# A nanobody against a DUF1905 protein, side chain by side chain

The target, a DUF1905 domain-containing protein from Actinomycetota: MDIVFDAELWVWDARRADTWTFVSLPADASDEISDLTEGSRPGFGSVRVRVRVGATTWTTSVFPDKARGCYVLPVKRAVREAEGLHPGDTTAVTLEVLTRPA

The starting nanobody: QVQLQESGGGLVQAGGSLRLSCAASGNSISDESMGWYRQAPGKEREFVAAIYDVGYPNYADSVKGRFTISRDNAKNTVYLQMNSLKPEDTAVYYCASDNLRYWGQGTQVTVSS

Predicted starting complex, target first:
Amino acid sequence: MDIVFDAELWVWDARRADTWTFVSLPADASDEISDLTEGSRPGFGSVRVRVRVGATTWTTSVFPDKARGCYVLPVKRAVREAEGLHPGDTTAVTLEVLTRPA
Amino acid sequence: QVQLQESGGGLVQAGGSLRLSCAASGNSISDESMGWYRQAPGKEREFVAAIYDVGYPNYADSVKGRFTISRDNAKNTVYLQMNSLKPEDTAVYYCASDNLRYWGQGTQVTVSS
């Protein structure tokens, strides 16, 4: 089951040396993830996903961002370098939710 | 089986600091989101802080700006630095893995006024 959306890369606190780059999930994608995990609550609100951006696929987690009212997805440096992505760029994102009760 | 062992709790005066450690044995936790819950007497466990597998931290509003979570994957350990402690931070602090499969036994933190 894949969740597909376009999202813009943004930087959390650009002044930090080890700052993070994210995309925000749109509201409908965030609601879908929230619904899928309602009865199977992860301990810290994170949801494990398999992600595809361009030619790169990796596993990570999305986690709630209360200030934004959505889930956010970290896009690690290795992926950004492989795909030539920079803050402000828009990219297509494909997610598959992996975290379910066994 | 994986064990999580907390340490670093104790008695401290308000305004003081403590550093909690959570050492994991058995399997590596480098692919796991890890974090801390706490439980005060007569209350439900509440989320304190998490550090996700990519190293991004998240904090409960009540501790943001005062607590810092970090991880050292080479030592298979998660840390919680607690500064500017308040009496309302008094609780048993538990280290836990993502999806709550593994929990520590807890370490007591007591903050006196």
């Amino acid at each position: 089951m894949d969740i597909v959306f376009d999202a813009e890369l943004w930087v959390w606190d650009a002044r930090r040396a080890d700052t993070w780059t994210f995309v925000s999930l749109p509201a409908d994608a965030s609601d879908e993830i929230s619904d899928l995990t309602e009865g199977s609550r992860p301990g810290f609100g994170s949801v494990r996903v398999r992600v595809r951006v361009g030619a790169t696929t990796w596993t990570t987690s999305v986690f709630p961002d209360k200030a934004r009212g959505c889930y956010v997805l970290p896009v690690k440096r290795a992926v950004r370098e492989a795909e030539g992505l920079h803050p402000g760029d828009t990219t297509a994102v494909t997610l598959e939710v992996l975290t379910r009760p066994a | 089986q994986v064990q999580l062992q907390e340490s670093g709790g104790g008695l401290v005066q308000a305004g003081g600091s403590l550093r909690l450690s959570c050492a994991a044995s058995g399997n590596s936790i480098s692919d796991e989101s890890m974090g801390w819950y706490r439980q005060a007497p007569g209350k439900e466990r509440e989320f304190v802080a998490a550090i996700y597998d990519v190293g991004y931290p998240n904090y409960a509003d009540s501790v943001k700006g005062r607590f810092t979570i970090s991880r050292d994957n080479a030592k298979n350990t998660v840390y919680l630095q607690m500064n500017s402690l308040k009496p309302e931070d008094t609780a048993v602090y538990y280290c836990a893995s993502d999806n709550l499969r593994y929990w520590g036994q807890g370490t007591q933190v007591t903050v006196s006024s």

The target site spans strand residues Phe22, Arg48, Thr60, Ser61, Phe63 and Pro74, loop residues Trp12, Trp20 and Arg100, and a loop running from Arg41 to Ser46. Numbering is sequential along each chain, so nanobody positions follow no antibody scheme.

Every structure and binding outcome here is computed, not measured. Each mutant is built from and compared with the reference, the best design so far. At first that is the starting nanobody, which the model cannot place on the target with confidence.

## CDR2 and the target's aromatic residues

Would Ala50Val + Tyr56Phe, both in CDR2, be expected to raise or lower binding? Raise it, and by a lot. A well-defined complex appears, with Val50 against the target's Phe44 and Phe56 among its Trp12, Trp20, Phe22 and Phe63. Added nonpolar bulk and the removal of a hydroxyl both plausibly suit these greasy surfaces, though the credit can't be divided. This mutant becomes the reference.

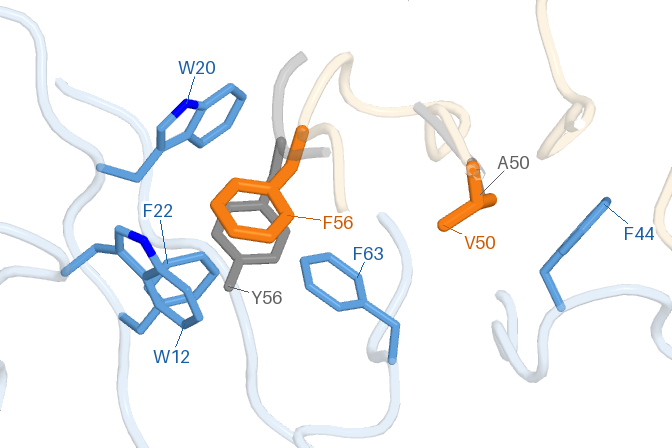
Ala50Val and Tyr56Phe near the target's Trp12, Trp20, Phe22, Phe44 and Phe63, with old side chains gray, new ones orange and target residues blue. These views use one predicted model apiece and draw its polar contacts as dashes; the discussion ignores those that don't recur across predictions.

Is Tyr52Leu a gain-of-affinity substitution? No, predicted affinity falls sharply. Tyr52 in CDR2 rests against the target's Ser46 and Phe63, and with leucine the model no longer settles on a pose. A flat ring may fit here better than a branched chain.

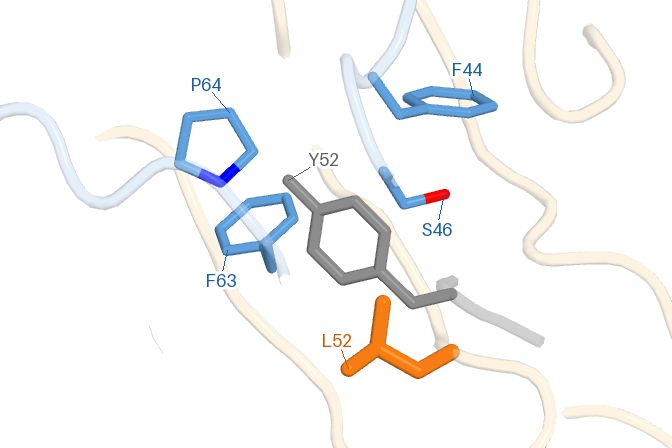
Tyr52Leu beside the target's Phe44, Ser46, Phe63 and Pro64.

Asp53Arg makes a better binder than the reference: agree or disagree? Disagree; it is predicted to bind worse. Asp53 forms a salt bridge with the target's Arg48 and a hydrogen bond to its Ser61. Arginine gives up both and leans on the target's Phe63 as the pose shifts. New contacts form, but the binder's Ser33 and Phe56 let go of the target's Ser46 and Trp20, respectively. Putting a positive charge near Arg48 is the likely problem.

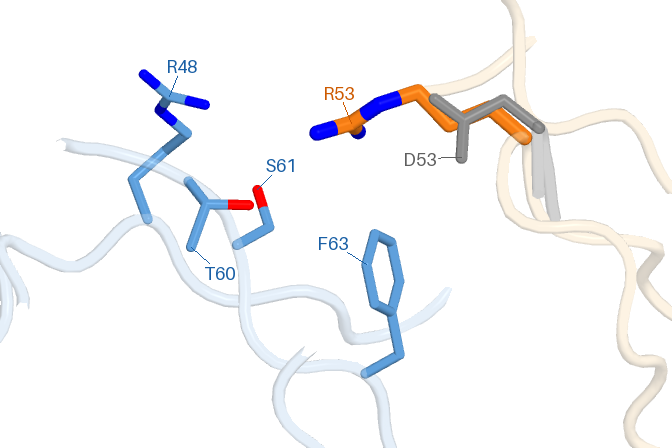
Asp53Arg with the target's Arg48, Thr60, Ser61 and Phe63, the old binder laid onto the new pose.

Hypothetically, would Phe56Leu + Asn99Asp make binding worse or better? Much worse, the model says. Leu56 still meets the target's Trp12, Trp20 and Phe22 but misses Phe63, while position 99 in CDR3 only grazes the target as either residue. Hydrogen bonds from the binder's Ser33 and Asp98 also disappear. The smaller leucine may underfill the aromatic patch, although Asp99 could share the blame.

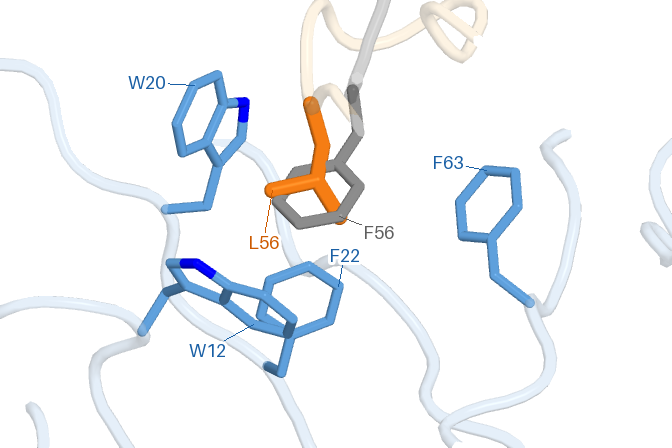
Phe56Leu among the target's Trp12, Trp20, Phe22 and Phe63.

In the model, does Phe56Met + Ser97Thr tighten or loosen the complex? It loosens it greatly, leaving no reliable pose. Flexible methionine may be a poor substitute for a rigid ring among the target's aromatics. Ser97 in CDR3 only brushes the target's Phe44, and threonine's part in the result is unknown.

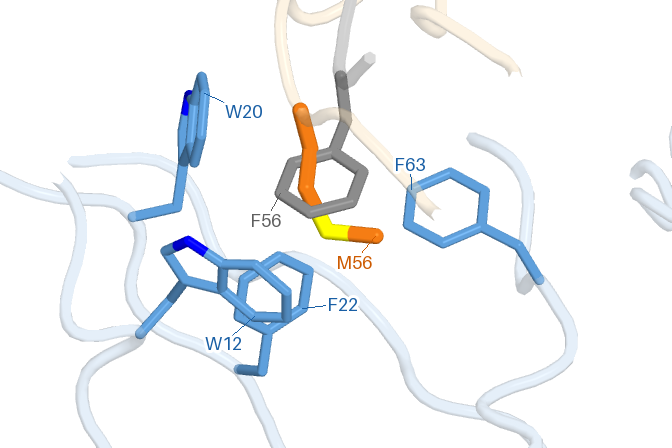
Phe56Met with the target's Trp12, Trp20, Phe22 and Phe63.

## Across the three CDRs

Should we expect Tyr102Met, in CDR3, to raise or lower binding? Raise it, most likely. Tyr102 has no consistent contact, and Met102 just skims the target's Pro42. The gains lie elsewhere: the binder's Asp31 now packs against and forms a salt bridge with the target's Arg48, and its Asp98 hydrogen-bonds to the backbone of the target's Gly45. The effect therefore looks indirect, perhaps a change in how CDR3 sits. Met102 joins the reference.

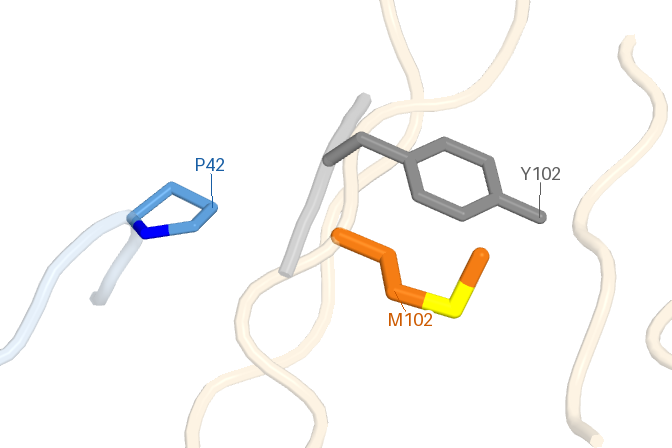
Tyr102Met near the target's Pro42, the old binder laid onto the new pose.

Does Gly55Val + Phe56Tyr gain affinity? No, the predicted loss is large, and the placement becomes uncertain. Gly55 lightly touches the target's Trp20, and valine could crowd that spot or strain the CDR2 loop. Tyrosine returns a hydroxyl to the nonpolar patch. Either change could be responsible.

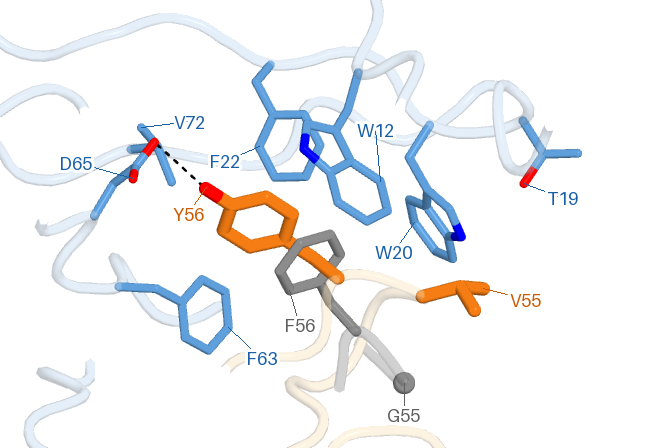
Gly55Val and Phe56Tyr with target residues including Trp12, Trp20, Phe22 and Phe63.

Suppose someone claims that Asp31Ile, in CDR1, beats the reference. Should we agree? No, it is expected to bind worse. Isoleucine cannot replace the salt bridge to the target's Arg48 and makes no lasting contact. The binder's Glu32 comes to rest against Arg48, but apparently does not make up for the lost charge pair.

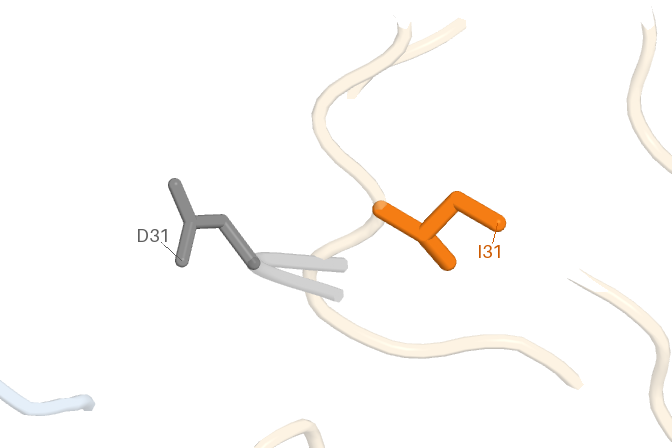
Asp31Ile, with the old binder laid onto the new pose and no target residue close enough to draw.

Would Ser97Ala make this binder worse or better? Neither; predicted binding is about the same. Ser97 grazes the target's Pro42 and Phe44, and alanine grazes only Pro42. The hydroxyl seems to contribute little, and the reference keeps its serine.

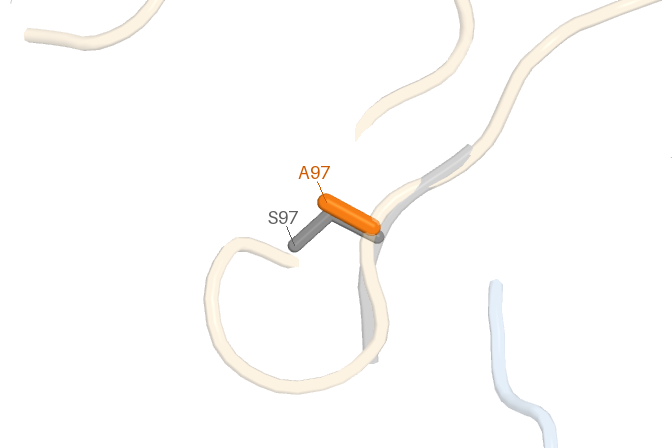
Ser97Ala, with no target residue close enough to draw.

Does Tyr52His + Asp98Glu tighten or loosen the modelled complex? It tightens it. His52 keeps a ring against the target's Phe63, though it no longer packs against Ser46. Glu98, like the aspartate before it, hydrogen-bonds to the backbone of the target's Phe44, Gly45 and Ser46 and to the Ser46 side chain, while giving up packing on Gly43. A carboxylate suits a loop that offers backbone NH groups, and the longer side chain may reach them more comfortably, but the contacts don't explain the gain. Both substitutions carry forward.

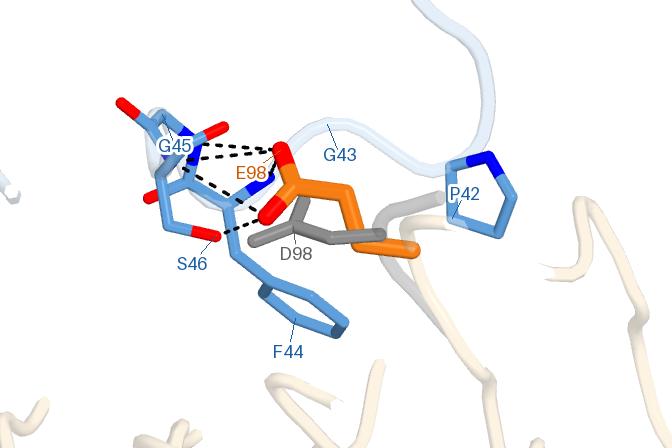
Asp98Glu against the target loop from Pro42 to Ser46.

## The aromatic patch and the Phe44 loop

Would Val54Trp + Phe56Arg be expected to raise or lower binding? Lower it steeply, with no trustworthy pose remaining. Val54 in CDR2 nestles against the target's Trp20, Phe63 and Pro74, and its backbone hydrogen-bonds to Trp20. Tryptophan may be too big for that space, while arginine brings a charge into the neighboring nonpolar patch.

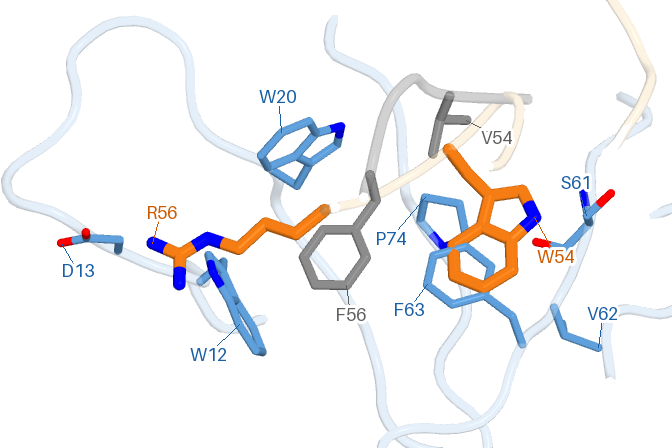
Val54Trp and Phe56Arg near target residues including Trp12, Trp20, Phe63 and Pro74, the mutant laid onto the earlier design's pose.

Is Phe56Ile + Asn99Ser a gain in affinity? No, computed affinity drops heavily, and the binder has no clear position. Asn99 makes only glancing contact with the target's Arg48, so suspicion falls mainly on Ile56, which is hydrophobic but lacks phenylalanine's broad, flat face.

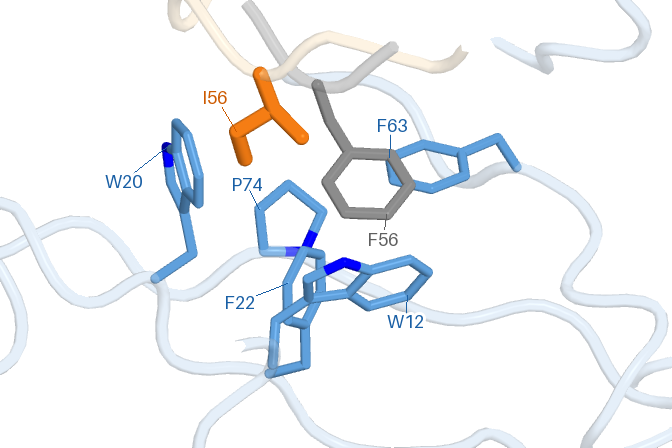
Phe56Ile with the target's Trp12, Trp20, Phe22, Phe63 and Pro74.

Gly35Ser + Met102Ile outperforms the reference: agree or disagree? Disagree; the prediction is far worse. Gly35 in CDR1 and Met102 lightly touch the target's Phe44 and Pro42, respectively, and neither replacement holds a contact. The binder's Tyr37 trades packing against Phe44 for a hydrogen bond to its backbone, and Asn58 packs there instead. The binder's Ser33 and Val54 lose their holds on the target's Ser46 and Phe63. These marginal positions may influence how their neighbors sit.

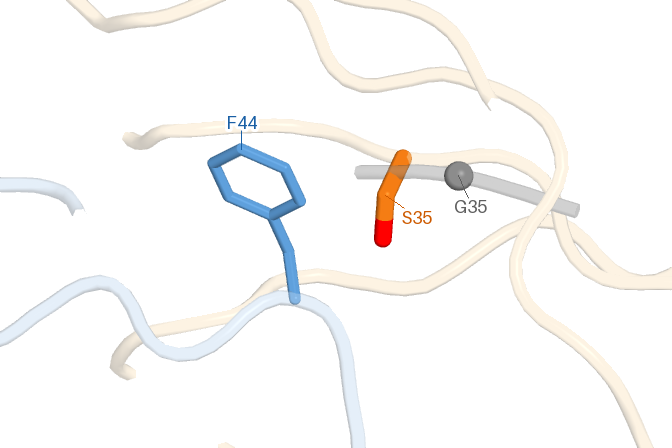
Gly35Ser beside the target's Phe44.

What about Asp53Asn + Phe56Tyr: worse or better? Much worse in the prediction, which finds no dependable pose. Asparagine keeps aspartate's shape but lacks the charge for a salt bridge with the target's Arg48, and tyrosine again adds a hydroxyl to the aromatic patch. Both are plausible costs.

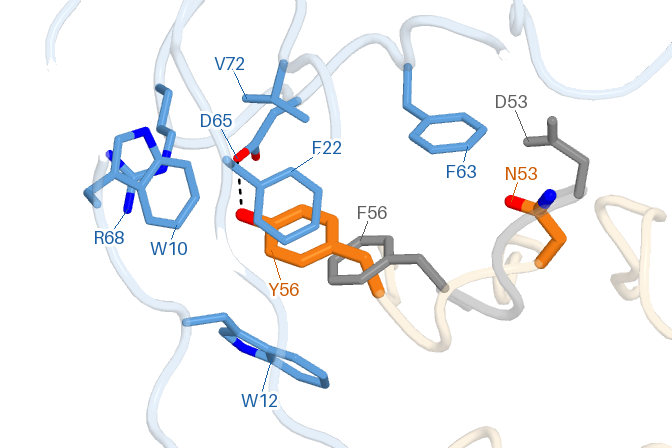
Asp53Asn and Phe56Tyr with target residues including Trp12, Phe22, Phe63 and Asp65.

In the model, does His52Met + Glu98Phe tighten or loosen the complex? It loosens it drastically, and the pose becomes unresolved. Methionine removes the ring facing the target's Phe63. Phenylalanine's side chain cannot make the hydrogen bonds that Glu98 forms along the target's Phe44 loop, which probably matters a good deal.

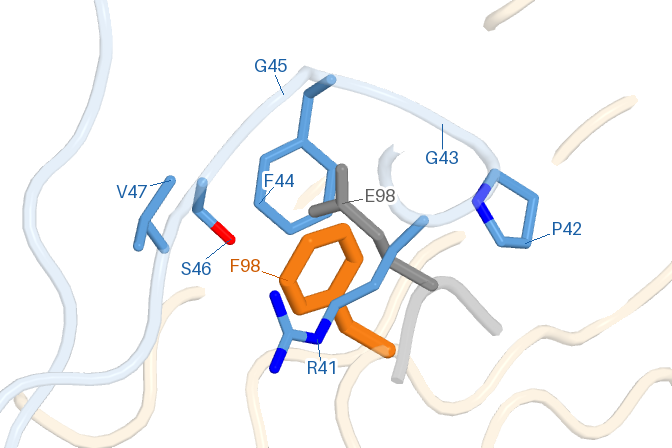
Glu98Phe against the target loop from Arg41 to Val47.

## CDR2 and the strand around Phe63

Is His52Leu + Val54Asn likely to raise or lower binding? Lower it, by a wide predicted margin. Leu52 still touches the target's Phe63. Asn54 stays against the target's Trp20 and Pro74 but loses Phe63 and the backbone hydrogen bond to Trp20. Despite some new packing elsewhere, the salt bridge from the binder's Asp31 to the target's Arg48 also breaks. A polar amide may sit poorly in valine's nonpolar niche, and leucine at 52 has already fared badly alone.

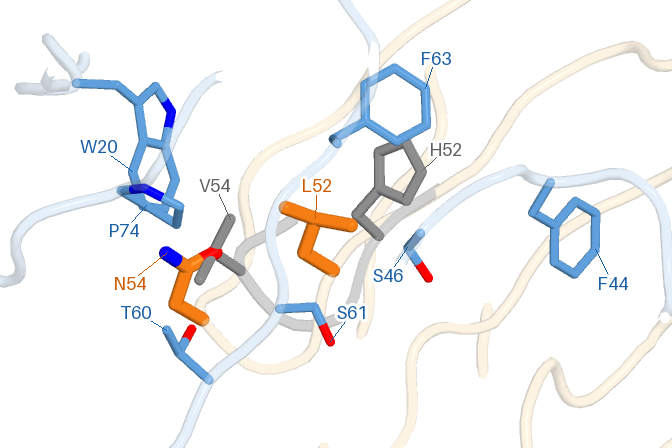
His52Leu and Val54Asn with target residues including Trp20, Ser46, Phe63 and Pro74.

Does Val50Ala + Phe56Ser improve affinity? No, modelled affinity falls a long way, and no convincing pose emerges. Both side chains shrink, presumably leaving less to cover the target's Phe44 on one side and its Trp12, Trp20, Phe22 and Phe63 on the other.

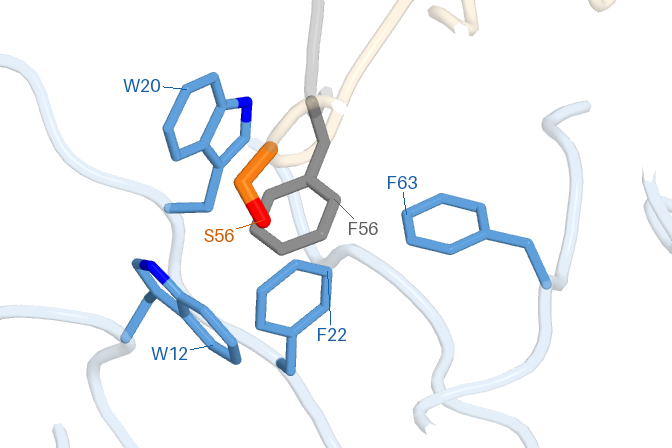
Phe56Ser with the target's Trp12, Trp20, Phe22 and Phe63, the mutant laid onto the earlier design's pose.

Can we agree that His52Leu + Asn99Asp is a better binder than the reference? No, it is predicted to be far worse. Leu52 leaves the target's Phe63 and only skims Ser46 and Ser61, while Asp99 loses asparagine's faint contact with the target's Arg48. Some new contacts form, but the binder's Asp31 parts from Arg48 and its Ser33 swaps the target's Ser46 for Ser61. This again fits a preference for a ring at 52, though Asp99 may contribute.

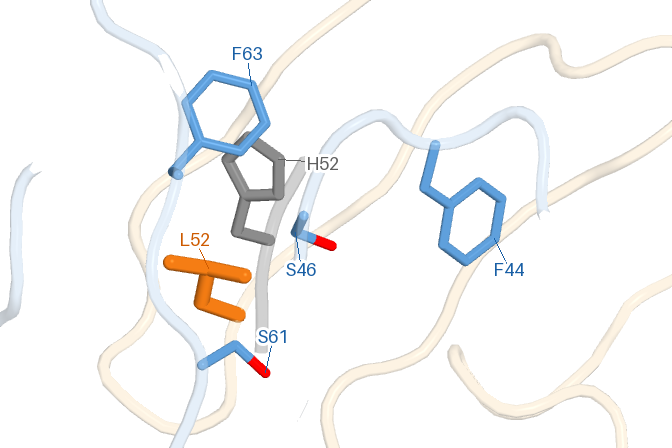
His52Leu with the target's Phe44, Ser46, Ser61 and Phe63.

## What this target wants

The best design carries Ala50Val + Tyr52His + Tyr56Phe + Asp98Glu + Tyr102Met. It has a confidently modelled interface and is predicted to bind far better than the starting nanobody.

Its sequence: QVQLQESGGGLVQAGGSLRLSCAASGNSISDESMGWYRQAPGKEREFVAVIHDVGFPNYADSVKGRFTISRDNAKNTVYLQMNSLKPEDTAVYYCASENLRMWGQGTQVTVSS

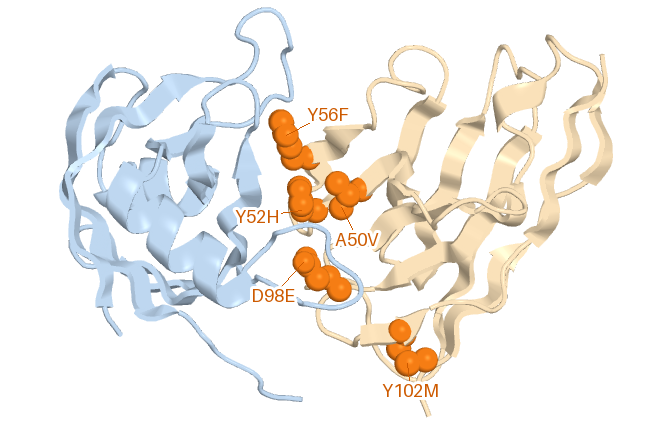
The whole final complex, with the target pale blue, the binder pale orange and side chains that differ from the start as orange spheres.

The predictions favor a nonpolar CDR2 surface against the target's aromatic patch, with Phe56 meeting Trp12, Trp20, Phe22 and Phe63, and the binder's Val54 and Pro57 alongside. Every mutant that replaces Phe56 fares far worse, though each carries a second substitution. Position 52 appears to need a ring, histidine or tyrosine, against the target's Phe63.

The target's Phe44 is the other hydrophobic anchor, surrounded by the binder's Ser33, Tyr37, Phe47, Val50 and Ala96, while the binder's Trp103 rests on the target's Pro42. The favored polar partners are mostly acidic: position 98 for the backbone of the Phe44 loop, and Asp31 and Asp53 for the target's Arg48. Methionine is preferred to tyrosine at 102, seemingly for indirect reasons, and position 97 accepts serine or alanine.

The predictions argue against removing or reversing the negative charges near the target's Arg48, and against leucine at 52. More tentatively, since the evidence comes from paired substitutions, they also disfavor replacing Phe56, putting bulky or polar residues at 54, losing the acid at 98, and adding side chains to Gly35 or Gly55.